The nanobody covers a patch of strands and loops on a DUF7336 domain-containing protein from Lysobacter. The strands mix hydrophobic, polar and acidic side chains, while the loops leave stretches of backbone open to hydrogen bonding.

Target sequence: MSKVFILHHLHVVPGGDEDVKLLGVYNSDSRAREAVARFNKQLGFRDLPGIVAPGSETVEGFHITEYELDEDVQGWADGYVSG

Starting nanobody: QVKLEESGGGLVQAGRSLRLSCAASEHISSFSVMGWFRQAPGKERESVAVITIIFNKISYADSVKGRFTISRDNAKKTLYLQMNSLKPEDTAVYYCAAISRGRKTFNSWGQGTQVTVSS

Structure prediction before any mutation:
């Protein structure tokens, strides 16, 4: 099955809102990491330039996430906003 | 007043398996991250396995990859850690932890459950 790697950047703004930006979709982890290198020098990203890793205690920064093409993501019971 | 309560720890022979459970007082969708941490005597607490829920991203410490599996049951508000091929080095107190939506760092922790792996 084909896999894709999606790059997001997450910033928790003052007041507690989550600012999530989709930055790209890539066919490998290494391609996504190359994109991080392009983005992490730009205004709005360079203050949180790291890729979030298992040892990170913060959620803010770049996230590279692997998804299976044509597969539903598990874990949601319904479409309601939880609260 | 998020509450997290671990269970499933105990004494087990090396090579065997345990499954840890973490019951949450809130729906799983109220968290941006949930995970398992562990602390052995005299060592720093370390990340074991983490789900970044908003991206459905699962991450493991290198020392447990291929042996441990994190999972969740949203209907039961429960996070699991399946621990296979246990080694004496896995002996630690295991903590469930979460980052609530809108928070930056882990703000909810369980009391911990002891896992002891004998050789």
């Amino acid at each position: 099955m084909s896999k894709v790697f999606i790059l997001h950047h997450l910033h928790v703004v003052p007041g507690g809102d989550e600012d999530v930006k989709l930055l790209g979709v890539y066919n490998s982890d290494s391609r996504a990491r190359e994109a991080v290198a392009r983005f992490n020098k730009q205004l709005g990203f360079r203050d949180l330039p790291g890729i979030v890793a298992p040892g990170s205690e913060t959620v803010e920064g770049f996230h590279i996430t692997e998804y299976e093409l044509d597969e539903d993501v598990q874990g949601w019971a319904d479409g309601y906003v939880s609260g | 007043q998020v509450k997290l309560e671990e269970s499933g720890g105990g004494l087990v022979q090396a090579g065997r398996s345990l499954r840890l459970s973490c019951a949450a007082s809130e729906h799983i969708s109220s968290f941006s991250v949930m995970g398992w941490f562990r602390q052995a005597p005299g060592k720093e607490r370390e990340s074991v396995a983490v789900i970044t829920i908003i991206f459905n991203k699962i991450s493991y410490a290198d020392s447990v990859k291929g042996r441990f599996t994190i999972s969740r049951d949203n209907a039961k508000k429960t996070l699991y850690l399946q621990m296979n091929s246990l080694k004496p080095e896995d002996t630690a107190v295991y903590y469930c932890a979460a980052i609530s939506r809108g928070r930056k760092t882990f703000n909810s922790w369980g009391q911990g459950t002891q896992v002891t792996v004998s050789s």

The structures described here are computed, as are all effects on binding, and none has been measured. Residues are numbered sequentially along each chain, without an antibody numbering scheme. Every substitution is in the nanobody, and each variant is built on and compared with the best design so far.

## Variant 1: K57I + R101K + K104N

In CDR2, Lys57 hydrogen-bonds to the target's His63 and rests on Thr65. In CDR3, Arg101 and Lys104 form salt bridges with the target's Glu18 and Glu60, respectively. Computed binding goes down sharply, so the starting design stays. No reliable pose emerges; removing two positive charges and their polar contacts may be responsible.

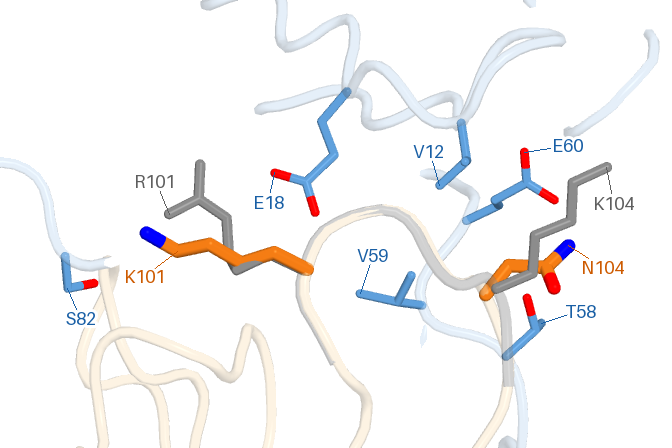
K104N and R101K are overlaid on the earlier pose near target Val12, Glu18 and Glu60, with old side chains gray, new ones orange and target residues blue. Only one of the repeated predictions is pictured each time, with dashes for its possible hydrogen bonds; the description keeps to bonds found in a majority of the models.

## Variant 2: S29V + S32G + R101M

In CDR1, Ser29 grazes the target's Ser82, and Ser32 its Glu18 and Val59; Arg101 pairs with Glu18. The variant underperforms badly in silico, and its placement is uncertain. Methionine cannot form a salt bridge, but glycine might also loosen CDR1.

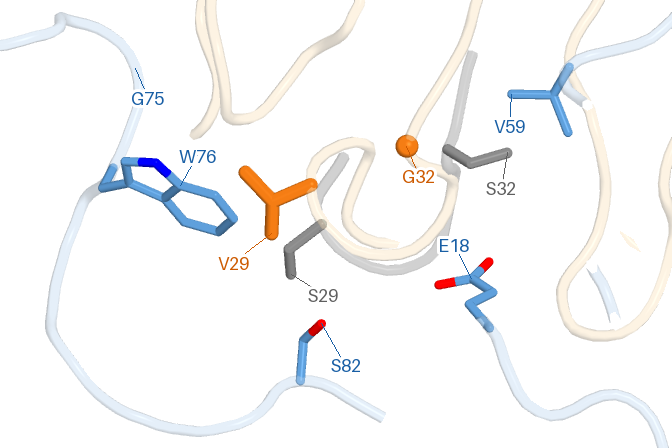
S29V and S32G are overlaid on the earlier pose near target Glu18, Val59 and Ser82.

## Variant 3: S30A + F55L + R101N

Ser30 has no lasting contact, and Arg101 meets the target's Glu18. Phe55 in CDR2 nestles against the target's His8, Leu10, Val20, His63 and Thr65, while its backbone hydrogen-bonds to Tyr67. Predicted binding is greatly reduced, with no dependable pose. Leucine may fill this pocket less well than a flat ring, though the other substitutions could contribute.

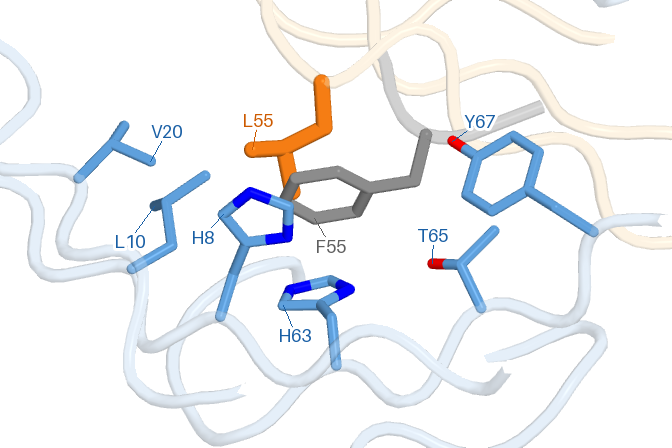
F55L is shown with target His8, Leu10, Val20 and His63.

## Variant 4: S100R

Ser100 in CDR3 makes no sustained contact with the target. With arginine there, computed binding goes down. Arg100 finds no steady partner either, although the framework gains contacts, including a salt bridge from Arg45 to the target's Glu57. The contacts do not explain the decline.

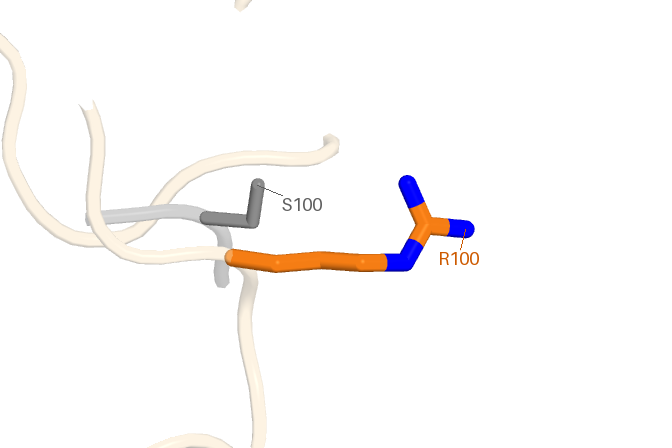
S100R is shown, with no target residue near enough to draw.

## Variant 5: I54Y + F55Y + K104R

Ile54 leans on the target's Leu10, beside the pocket holding Phe55. Lys104 lies against the target's Val12 and Glu60 and hydrogen-bonds to Thr58 and Val59. Predicted binding is much reduced, and the complex cannot be placed reliably. Charge is conserved, so crowding by the larger side chains is a plausible cause.

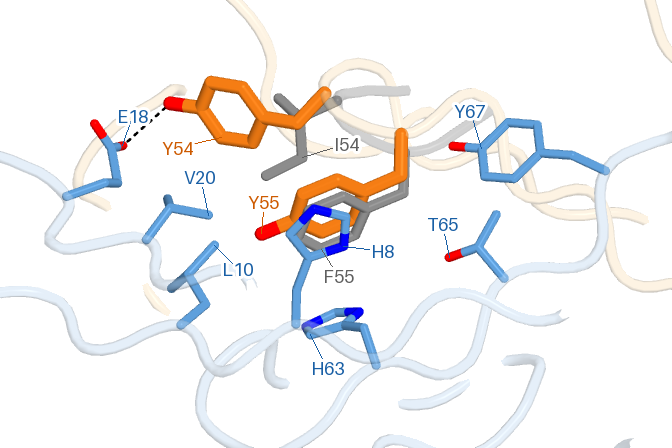
F55Y and I54Y are shown with target His8, Leu10, Val20 and His63.

## Variant 6: T52R + N56K + R101A

Thr52 brushes the target's Val59 and His63, Asn56 rests on its Val73, and Arg101 pairs with its Glu18. This combination underperforms in silico and yields no trustworthy pose. Long cationic side chains may suit the uncharged surface facing CDR2 poorly, or the truncation of Arg101 may matter.

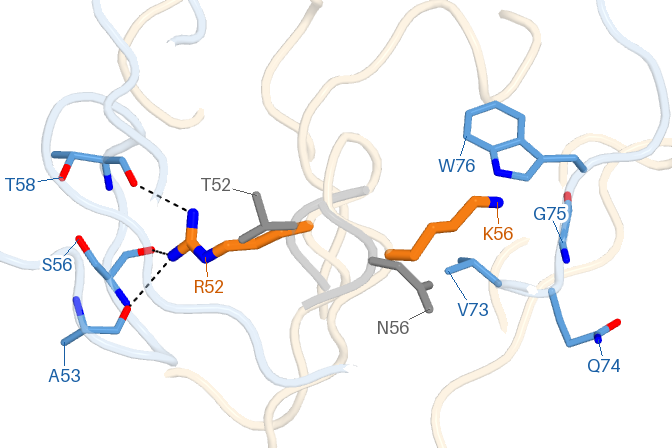
T52R and N56K are shown with target Thr58, Val73, Gln74 and Trp76.

## Variant 7: S29L + F55Y

Ser29 only skims the target's Ser82, whereas Phe55 occupies the pocket. Computed binding goes down, leaving the pose unresolved. Tyrosine's hydroxyl could be hard to bury there, but its effect cannot be separated from that of Leu29.

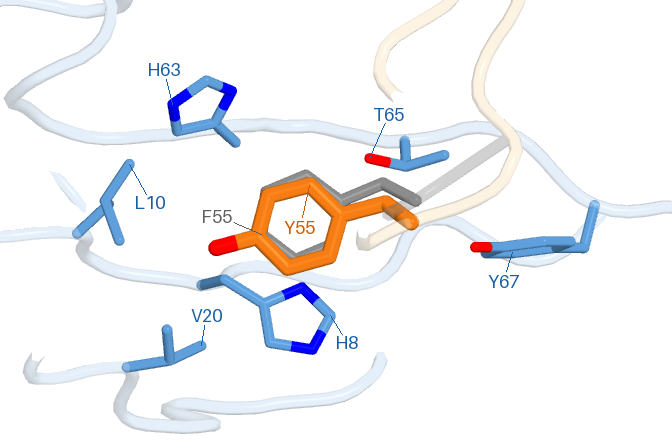
F55Y is shown with target His8, Leu10, Val20 and His63.

## Variant 8: G102Y

Gly102 in CDR3 hydrogen-bonds through its backbone to the target's Glu18. This substitution alone greatly reduces predicted binding, and no convincing pose remains. The close backbone approach probably leaves little room for a side chain, or needs a conformation that favors glycine.

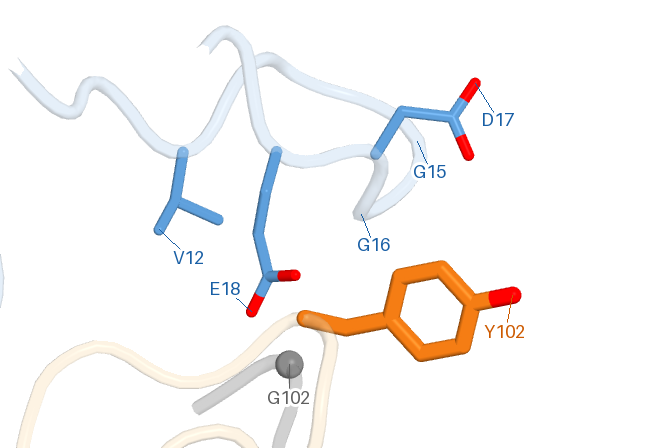
G102Y is shown with target Val12, Gly16 and Glu18.

## Variant 9: R101Y

Arg101 both lies against the target's Glu18 and pairs with its charge. The tyrosine variant underperforms in silico. Tyr101 keeps the packing and hydrogen-bonds to the Glu18 backbone, but the salt bridge disappears, as does the contact of Ile54 with the target's Leu10. New contacts, from Ser32 to the target's Glu18 and from Arg72 to its Trp76, apparently do not compensate.

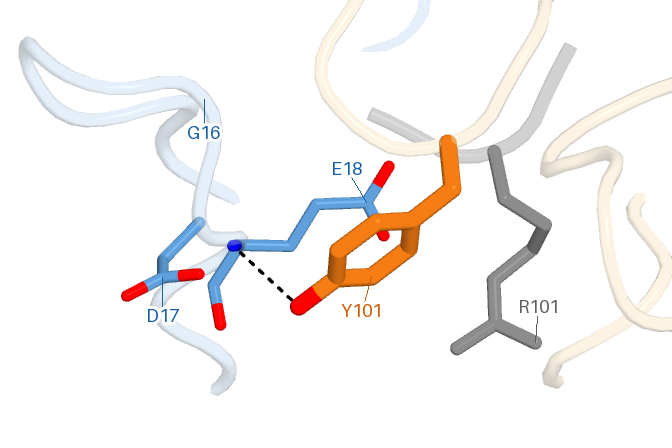
R101Y is shown with target Gly16, Asp17 and Glu18.

## Variant 10: F55Y + N56H + G102S

Phe55 fills the target's pocket, Asn56 touches its Val73, and Gly102 bonds to its Glu18. Computed binding goes down steeply, without a reliable pose. Even serine may be too large at position 102, although the CDR2 substitutions could equally be responsible.

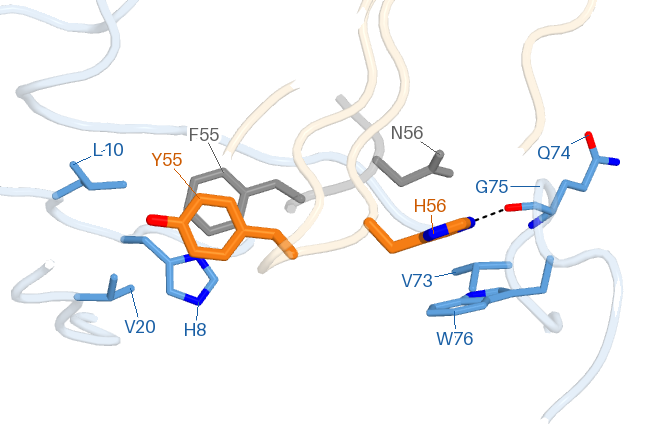
F55Y and N56H are shown with target His8, Leu10, Val20 and Val73.

## Variant 11: S59Y + K104W

Ser59 in CDR2 sits against the target's Pro54, and Lys104 reaches its Val12 and Glu60. In silico, the variant underperforms by a wide margin and has no settled placement. Tryptophan forfeits the salt bridge, and either ring may crowd the interface.

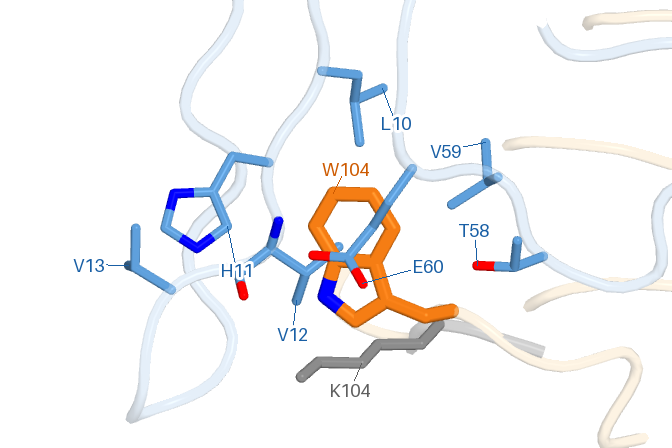
K104W is overlaid on the earlier pose near target Val12, Val59 and Glu60.

## Variant 12: K104V

Lys104 combines packing on the target's Val12, backbone bonding to Val59 and a salt bridge to Glu60. With valine, predicted binding is severely reduced and no credible pose is found. Valine could in principle keep the backbone bonds, so the reach and charge of lysine are probably what matter.

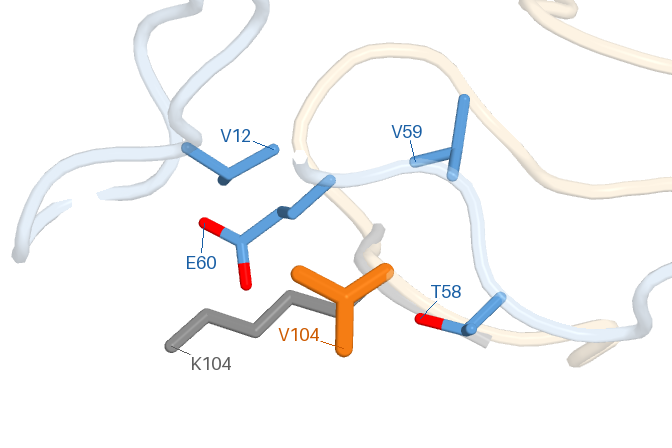
K104V is shown with target Val12, Thr58, Val59 and Glu60.

## Variant 13: S29D

Ser29 lies at the interface's edge, scarcely reaching the target's Ser82. Computed binding goes up, and S29D is carried forward. Asp29 now rests against the target's Trp76, which suggests that a short acidic side chain helps CDR1 settle onto this loop.

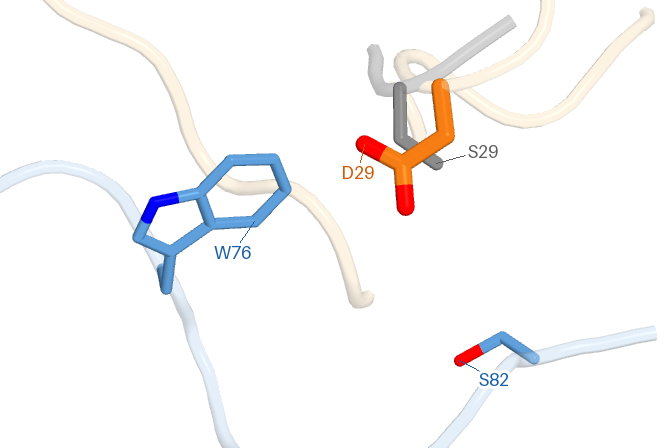
S29D is shown with target Trp76 and Ser82.

## Variant 14: H27F + F106H

His27 in CDR1 makes glancing contact with the target's Ser82, as Phe106 in CDR3 does with its Ser56 and Glu57. Predicted binding is strongly reduced, and the pose becomes uncertain. Such faint contacts do not explain the loss.

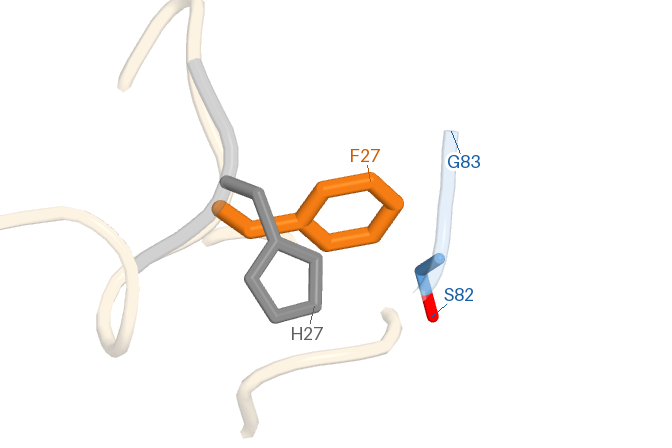
H27F is overlaid on the earlier pose near target Ser82 and Gly83.

## Variant 15: T52V + N56S + F106L

Thr52 just reaches the target's His63, Asn56 rests on its Val73, and Phe106 skims its Ser56 and Glu57. The variant outperforms the best design so far in silico, and all three substitutions are kept.

Val52 now packs against the target's His63, and Ser56 hydrogen-bonds to its Gln74 backbone. Leu106 lies on the target's Glu57 and pairs with it backbone to backbone. Elsewhere, Arg45 gains a salt bridge to Glu57, and Ser47 and Val50 meet the target's Gly55, while Ser47 and Lys104 lose hydrogen bonds to its Pro54 and Thr58, respectively. The compact side chains may let the surfaces fit more closely, though none can be credited individually.

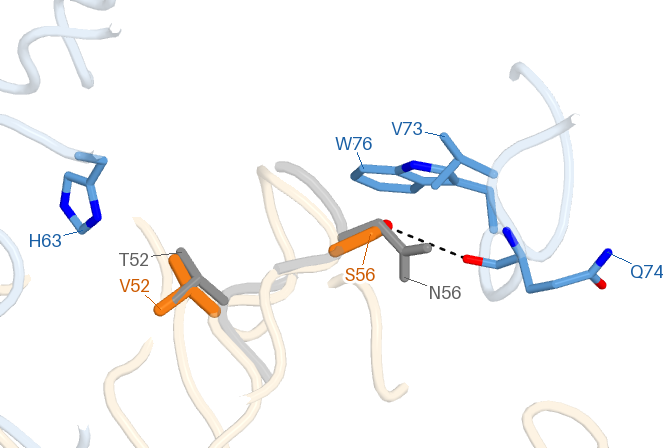
N56S and T52V are shown with target His63, Val73 and Gln74.

## Variant 16: D29R + G102T

Asp29 rests on the target's Trp76, and Gly102 bonds to its Glu18. Computed binding goes down markedly, with no secure pose. The charge reversal and the branched side chain at a tight backbone contact are both plausible causes.

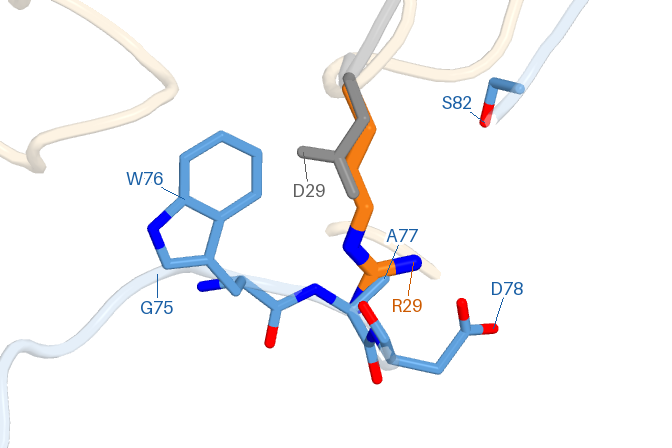
D29R is overlaid on the earlier pose near target Trp76, Ala77 and Asp78.

## Variant 17: S32G + F55T

Ser32 lightly touches the target's Glu18 and Val59, while Phe55 sits among its His8, Leu10, Val20 and His63. The pair underperforms heavily in silico and cannot be positioned with certainty. Threonine would probably leave much of the pocket empty, though Gly32 may contribute.

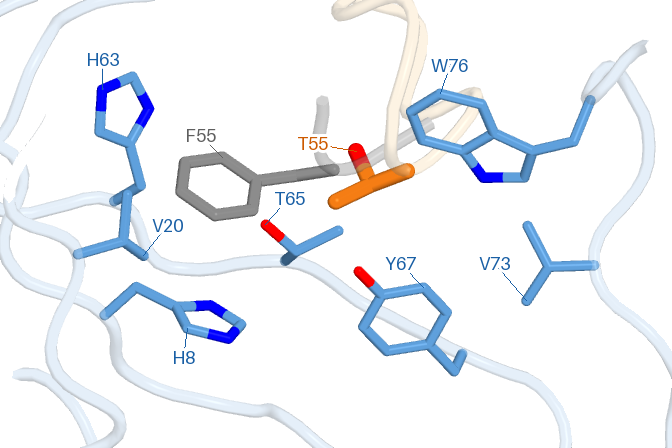
F55T is overlaid on the earlier pose near target His8, Val20 and His63.

## Variant 18: F31L + V33T

In CDR1, Phe31 has no persistent target contact, and Val33 lies against the target's Val59. Predicted binding is improved, and both substitutions are retained.

Leu31 also lacks a steady partner, and Thr33 only grazes Val59, so direct contacts do not explain the gain. The loops may instead reseat: Ile53 meets the target's Trp76, and Thr105 trades packing on its Thr58 for a hydrogen bond to its Glu57 backbone. Asn74 loses its bond to the target's Gly75, and Arg101 loses its salt bridge, which therefore appears dispensable here.

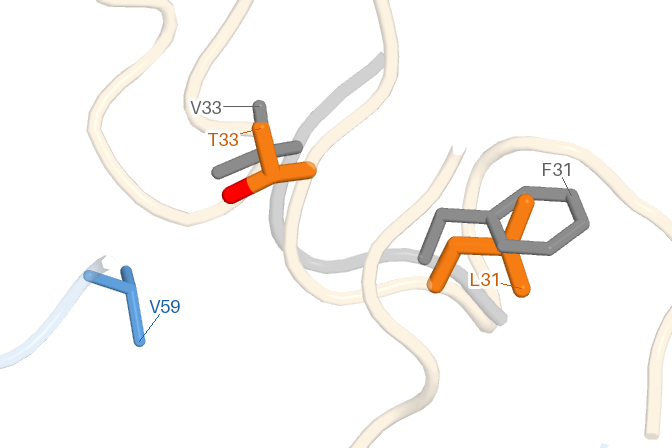
V33T and F31L are shown with target Val59.

## Variant 19: D29E + F55R + K57R

Asp29 rests on the target's Trp76 and by now hydrogen-bonds to its Ala77 backbone. Phe55 fills the pocket, and Lys57 bonds to the target's His63. Computed binding goes down substantially, and no reliable pose results. Burying arginine in the pocket is the likeliest cost, although the other two side chains also grow.

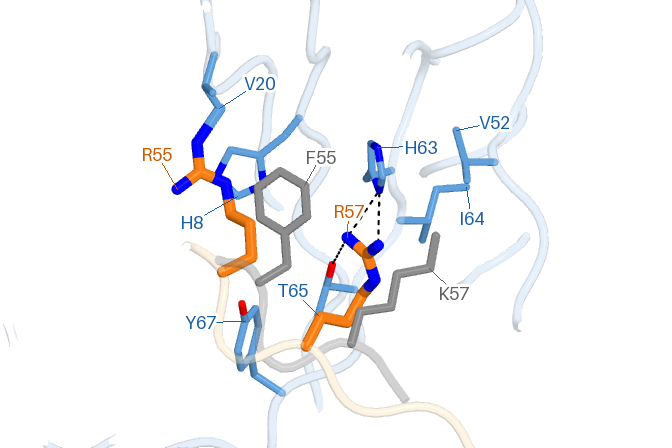
F55R and K57R are shown with target His8, Val20, His63 and Thr65.

## The resulting design

Variant 18 is the best overall, carrying S29D + F31L + V33T + T52V + N56S + F106L. Its interface is modelled with confidence, and its predicted binding is greatly improved over the start.

Final nanobody: QVKLEESGGGLVQAGRSLRLSCAASEHIDSLSTMGWFRQAPGKERESVAVIVIIFSKISYADSVKGRFTISRDNAKKTLYLQMNSLKPEDTAVYYCAAISRGRKTLNSWGQGTQVTVSS

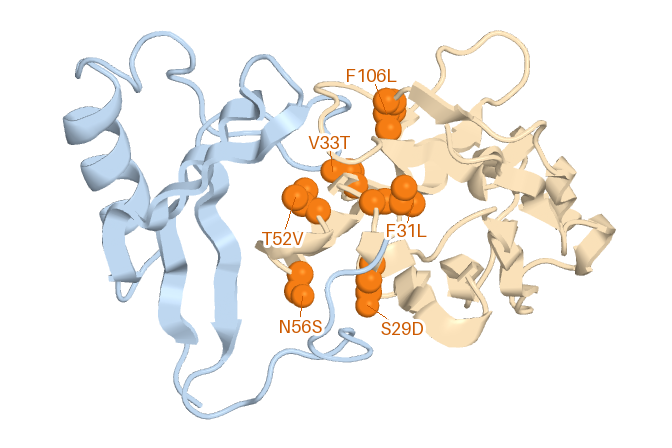
The final complex shows the target in pale blue and the nanobody in pale orange, with side chains that differ from the start as orange spheres.

## What the target asks of a binder

The predictions favor three anchors. Phe55 supplies a nonpolar ring for the pocket of target His8, Leu10, Val20 and His63, although it was only ever replaced alongside other residues. Gly102 lets the backbone approach the target's Glu18, and Lys104 provides a long cationic side chain across its Val12 and Glu60. Arginine is preferred to tyrosine at position 101, even though the final design keeps only its packing on Glu18, and Lys57 retains its hydrogen bond to His63.

Around these anchors, the predictions favor aspartate at position 29, facing the target's Trp76 and Ala77. They also favor compact side chains in groups: Val52, Ser56 and Leu106 together, and Leu31 with Thr33. They argue against bulk at position 102, loss of the lysine at 104, arginine at 100 and, less conclusively, any departure from phenylalanine at 55.